Tuning a minibinder against a DUF6455 protein

The starting design is a 64-residue minibinder that lays two of its three helices against its target, a DUF6455 domain-containing protein from Paracoccaceae. Every structure and binding effect here is computed rather than measured.

Target sequence: MSCHGPKPLGDAVTHYWLALNMAKAVGVDLVAEMEAGRLAAGEWAELVHRCRGCDWQRADGGCGRWLEFQIPGDAAVPGACVNRETFEGLLAAE

Starting design: MSEEQKEEVREIKEKFGKSYKWLKKNGLEREAKVAKEVIKEILKQQGFTKEAEEIIEEIEKESE

Residues are the binder's unless marked as the target's. On helix 1, I12 rests on target A12, while S19 and L23 meet target W17. On helix 2, V34, A35, V38, I39 and I42 cover a largely nonpolar surface that includes target Y16, W44 and V48. E8, K15 and R30 form salt bridges with target R52, D11 and E35, respectively. Each mutant is compared with its parent, the best design so far, and its replacements carry forward only if it becomes the new parent.

What follows from S to F at position 19, R to I at 30 and I to F at 42? Predicted binding is about unchanged. F19 spreads over target V13, Y16 and W17, and F42 also reaches more residues. This packing may offset losing the hydrogen bond and L23 contact with target W17 and the salt bridge to target E35.

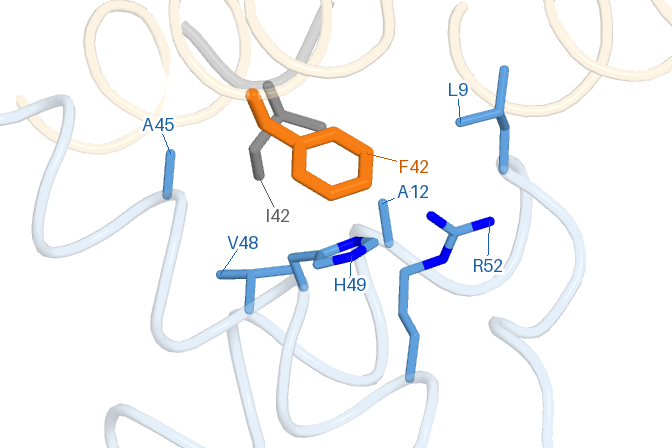
I (gray) to F (orange) at position 42, with target A12, A45, V48 and H49 in blue. Dashes in these pictures mark polar contacts in a single prediction; the discussion ignores those that don't recur across predictions.

How about E to L at position 8, L to V at 23 and V to T at 38? The predicted loss is large, and no reliable bound arrangement emerges. Threonine may be too polar for V38's place against target Y16 and W44, though the other replacements also alter contact residues.

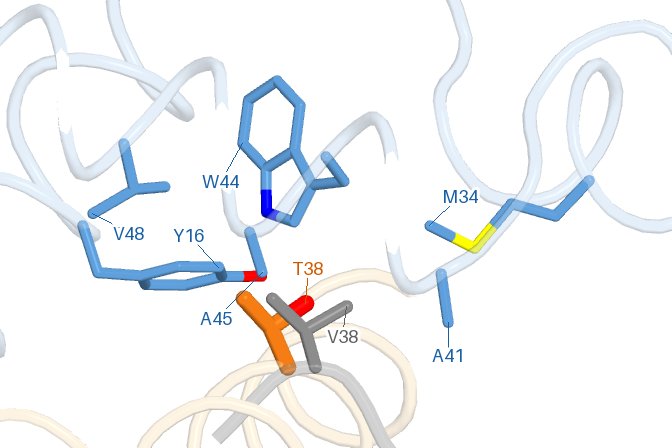
V to T at position 38, beside target Y16, A41 and W44.

What comes of E to Q at position 8, E to Y at 11, R to G at 30 and Q to S at 45? This mutant is predicted to weaken binding. The salt bridges to target R52 and E35 disappear, and glycine may loosen helix 2. New contacts, including those with target L9 and G10, apparently fail to compensate.

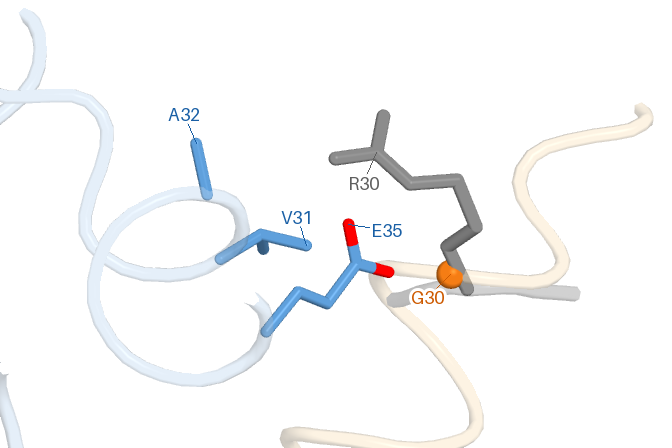
R to G at position 30, near target V31 and E35.

Do E to V at position 8, I to M at 12 and K to M at 15 matter? Together they are computed to be roughly neutral. Helix 1 gives up its salt bridges to target R52 and D11 but gains packing on target L9 and G10, which seems an even trade.

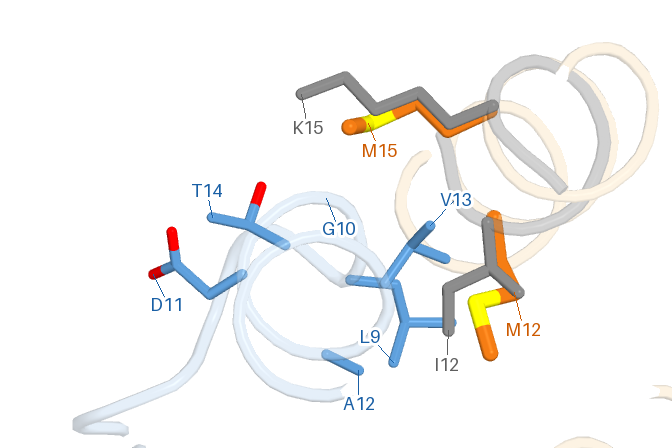
I to M at position 12 and K to M at 15, along target L9 through T14.

What of F to L at position 16, I to H at 39 and Q to L at 46? Predicted binding stays about level, as do the contacts. H39 lies against target Y16 as isoleucine did, and positions 16 and 46 still only graze the target.

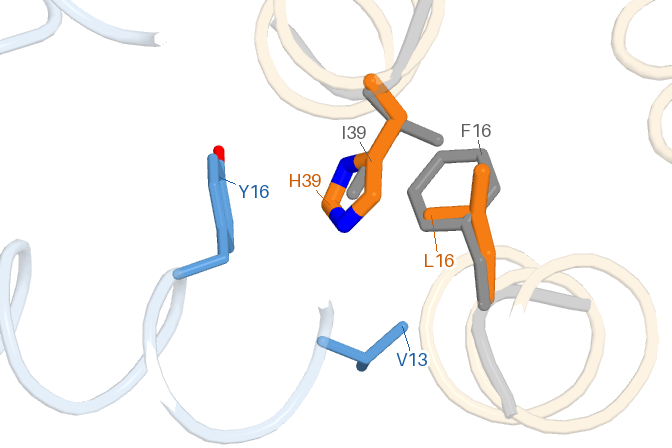
I to H at position 39 and F to L at 16, near target V13 and Y16, with the old binder overlaid on the new pose.

How do S to D at position 19, I to H at 39 and E to S at 64 fare? They bring a predicted gain, and this mutant becomes the parent. D19 keeps the hydrogen bond to target W17, whose indole NH may prefer a carboxylate partner. H39 stays on target Y16, S64 has no lasting contact, and Q45 gains a hydrogen bond to the backbone of target G42. No replacement can be credited alone.

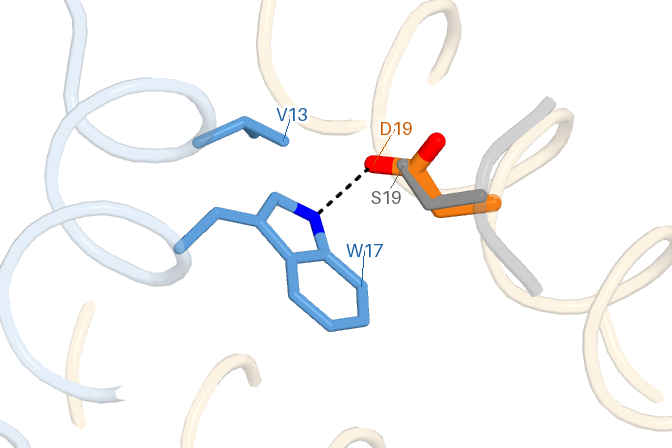
S to D at position 19, beside target V13 and W17.

What happens with K to Y at position 15, F to Y at 16 and E to L at 37? The set is computed to be strongly unfavorable. Y15 still touches target V13 but cannot form lysine's salt bridge to target D11, while the other positions remain marginal. Unlike the earlier methionine, Y15 adds no packing in return, which may explain part of the loss.

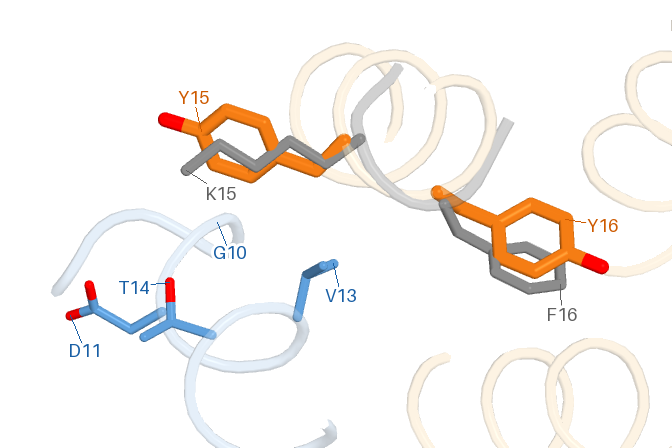
K to Y at position 15 and F to Y at 16, near target D11 and V13.

And E to Q at position 8, K to R at 15, A to G at 35 and H to E at 39? They are predicted to weaken binding greatly. Both helix 1 salt bridges go, with R15 hydrogen bonding to target T14 and the backbone of target G10 instead. Positions 35 and 39 largely release target Y16, probably leaving its ring poorly covered.

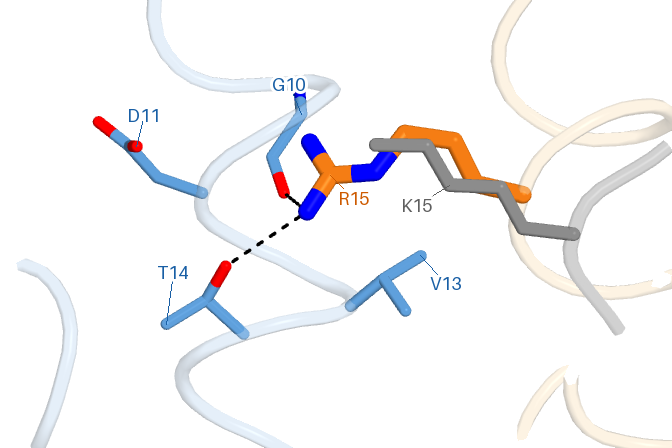
K to R at position 15, among target G10, D11, V13 and T14.

What results from Q to L at position 46, F to L at 48 and S to A at 63? The combination is computed to be favorable and becomes the parent. L46 only brushes target R52, while loop position 48 and helix 3 position 63 have no stable contact before or after. Elsewhere, F16 settles on target V13 and Q45 hydrogen bonds to target E46, but I12 loses packing. The contacts do not clearly explain the gain.

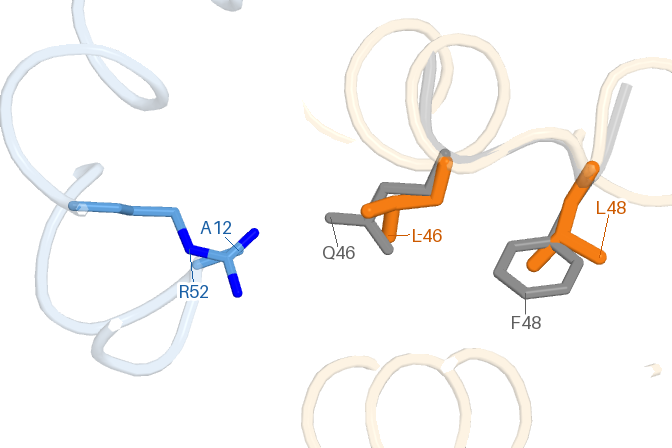
Q to L at position 46 and F to L at 48, with target A12 and R52.

Where do E to Q at position 8, E to R at 31 and L to I at 46 lead? They give a predicted loss. Q8 drops the salt bridge to target R52, and I46 stays peripheral. R31 reaches target W17 but brings a positive charge near target K24, so repulsion may contribute.

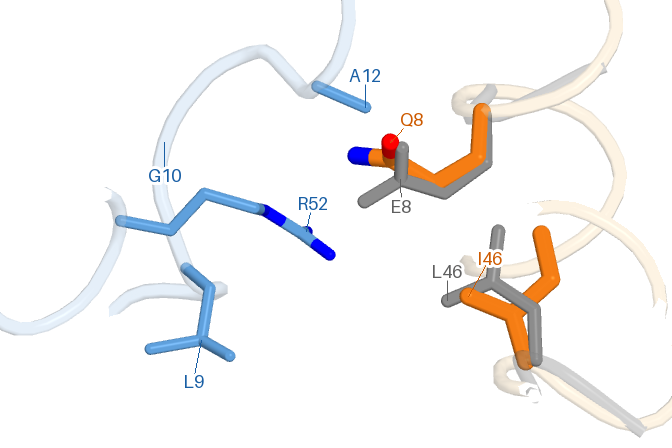
E to Q at position 8 and L to I at 46, near target A12 and R52.

How about F to Y at position 16, E to D at 37 and E to K at 41? A large predicted loss follows, and the binder cannot be placed with confidence. In the parent, F16 leans on target V13, and E41 on target A41 and G42. Disturbing either site could matter, but the cause is unresolved.

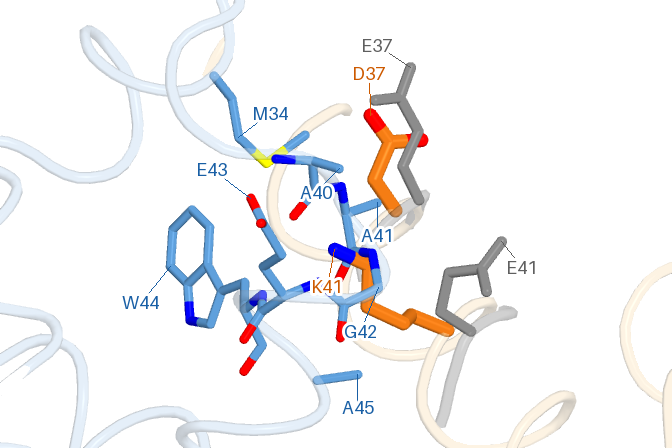
E to K at position 41 and E to D at 37, overlaid on the parent's pose near target M34, A41 and G42.

What do K to R at position 13, F to L at 16, E to L at 37 and I to V at 55 do? They are predicted to strengthen binding, making this mutant the parent. None of the new side chains does more than skim the target. However, I12 regains target A12, H39 reaches target V13, and the A35 backbone hydrogen bonds to target Y16, while V38 leaves target A41 and Q45 leaves target E46. The benefit may come from a subtle reseating.

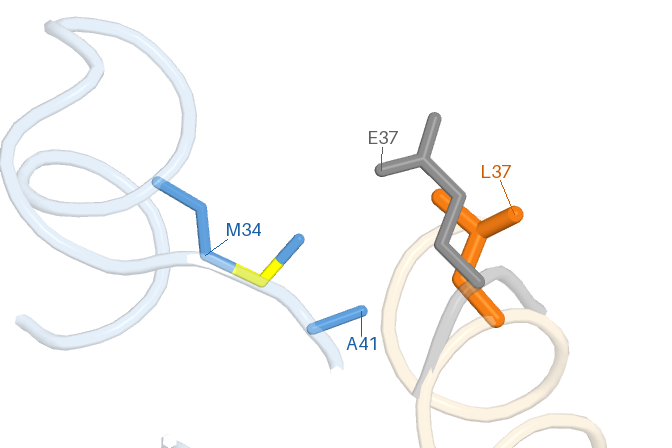
E to L at position 37, beside target M34 and A41.

What about L to V at position 23, R to Y at 30, I to L at 42 and Q to F at 45? This mutant is computed to be highly unfavorable. V23 still meets target W17, but L42 abandons target A12, A45 and V48 for target H49, suggesting that shape matters as well as hydrophobicity. The salt bridge to target E35 and hydrogen bond to target G42 also vanish, though F45 finds new packing.

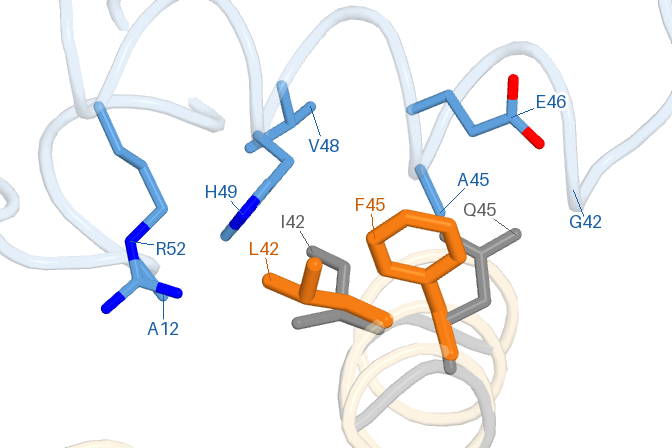
I to L at position 42 and Q to F at 45, near target A45, E46, V48 and H49.

How do E to L at position 31, V to R at 38, E to G at 41 and I to Q at 42 play out? The predicted loss is large, with no dependable model of the complex. V38 and I42 had covered nonpolar surface around target Y16, W44 and V48, which probably suits neither a bulky charge nor a polar amide.

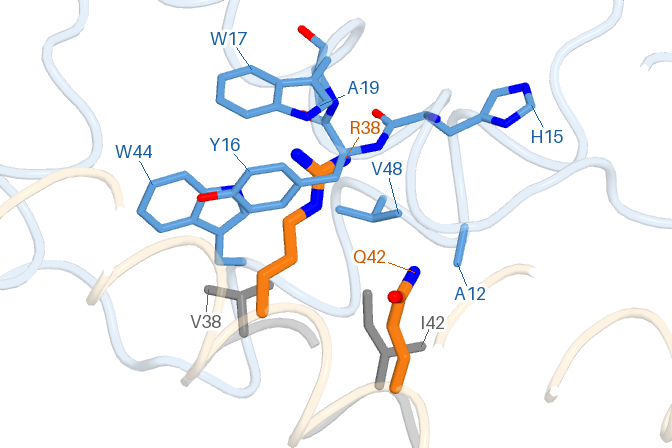
V to R at position 38 and I to Q at 42, overlaid on the parent's pose near target Y16, W44 and V48.

What is the effect of E to A at position 8, K to N at 15, R to G at 30 and V to L at 34? They are predicted to weaken binding sharply. The salt bridges to target R52, D11 and E35 all go, and L34 lacks valine's contact with target W44. These losses plausibly add up.

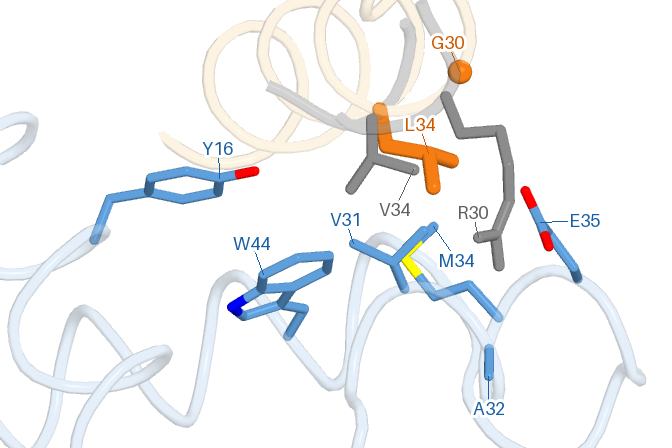
V to L at position 34 and R to G at 30, near target V31, E35 and W44.

What comes of R to K at position 30, V to L at 34, H to F at 39 and L to I at 43? The result is a large predicted loss. K30 keeps the charge but not the salt bridge to target E35, L34 slips off target V31 and W44, and A35 loses its hydrogen bond to target Y16. F39's added contact with target A12 seems too little compensation, and position 43 stays off the interface.

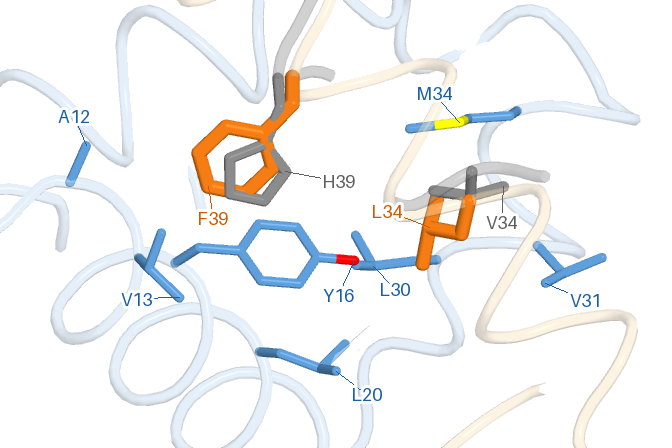
V to L at position 34 and H to F at 39, near target V13, Y16, V31 and M34.

The best design is the parent that acquired R13, L16, L37 and V55, on top of D19, H39, S64, L46, L48 and A63. It shows a large predicted gain over the start, with a confidently modelled interface.

Final design: MSEEQKEEVREIREKLGKDYKWLKKNGLEREAKVAKLVHKEILKQLGLTKEAEEVIEEIEKEAS

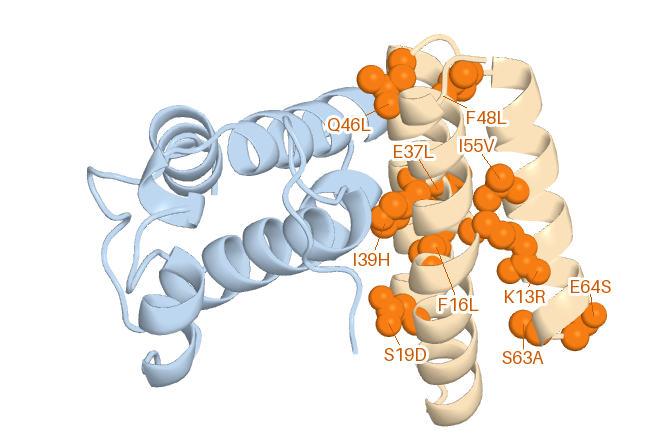
The final complex, with the target pale blue, the binder pale orange and side chains that differ from the start as orange spheres.

The predictions favor compact nonpolar side chains on helix 2: V34, A35 and V38 around target Y16 and W44, and I42 against target A12, A45 and V48. Beside them, H39 covers target V13 and Y16, and E41 lies along target A41 and G42. On helix 1, they favor a hydrogen bond acceptor such as D19, together with L23, against target W17. Salt bridges from E8, K15 and R30 seem worth keeping, since mutants lacking any held level only when they also gained packing.

The predictions argue against polar residues at 38, leucine at 34 or 42, valine at 23, tyrosine at 16 and glycine within helix 2, although each was tested only alongside other replacements. Every predicted gain kept the salt bridges, V34, V38 and I42 while changing residues around or away from them.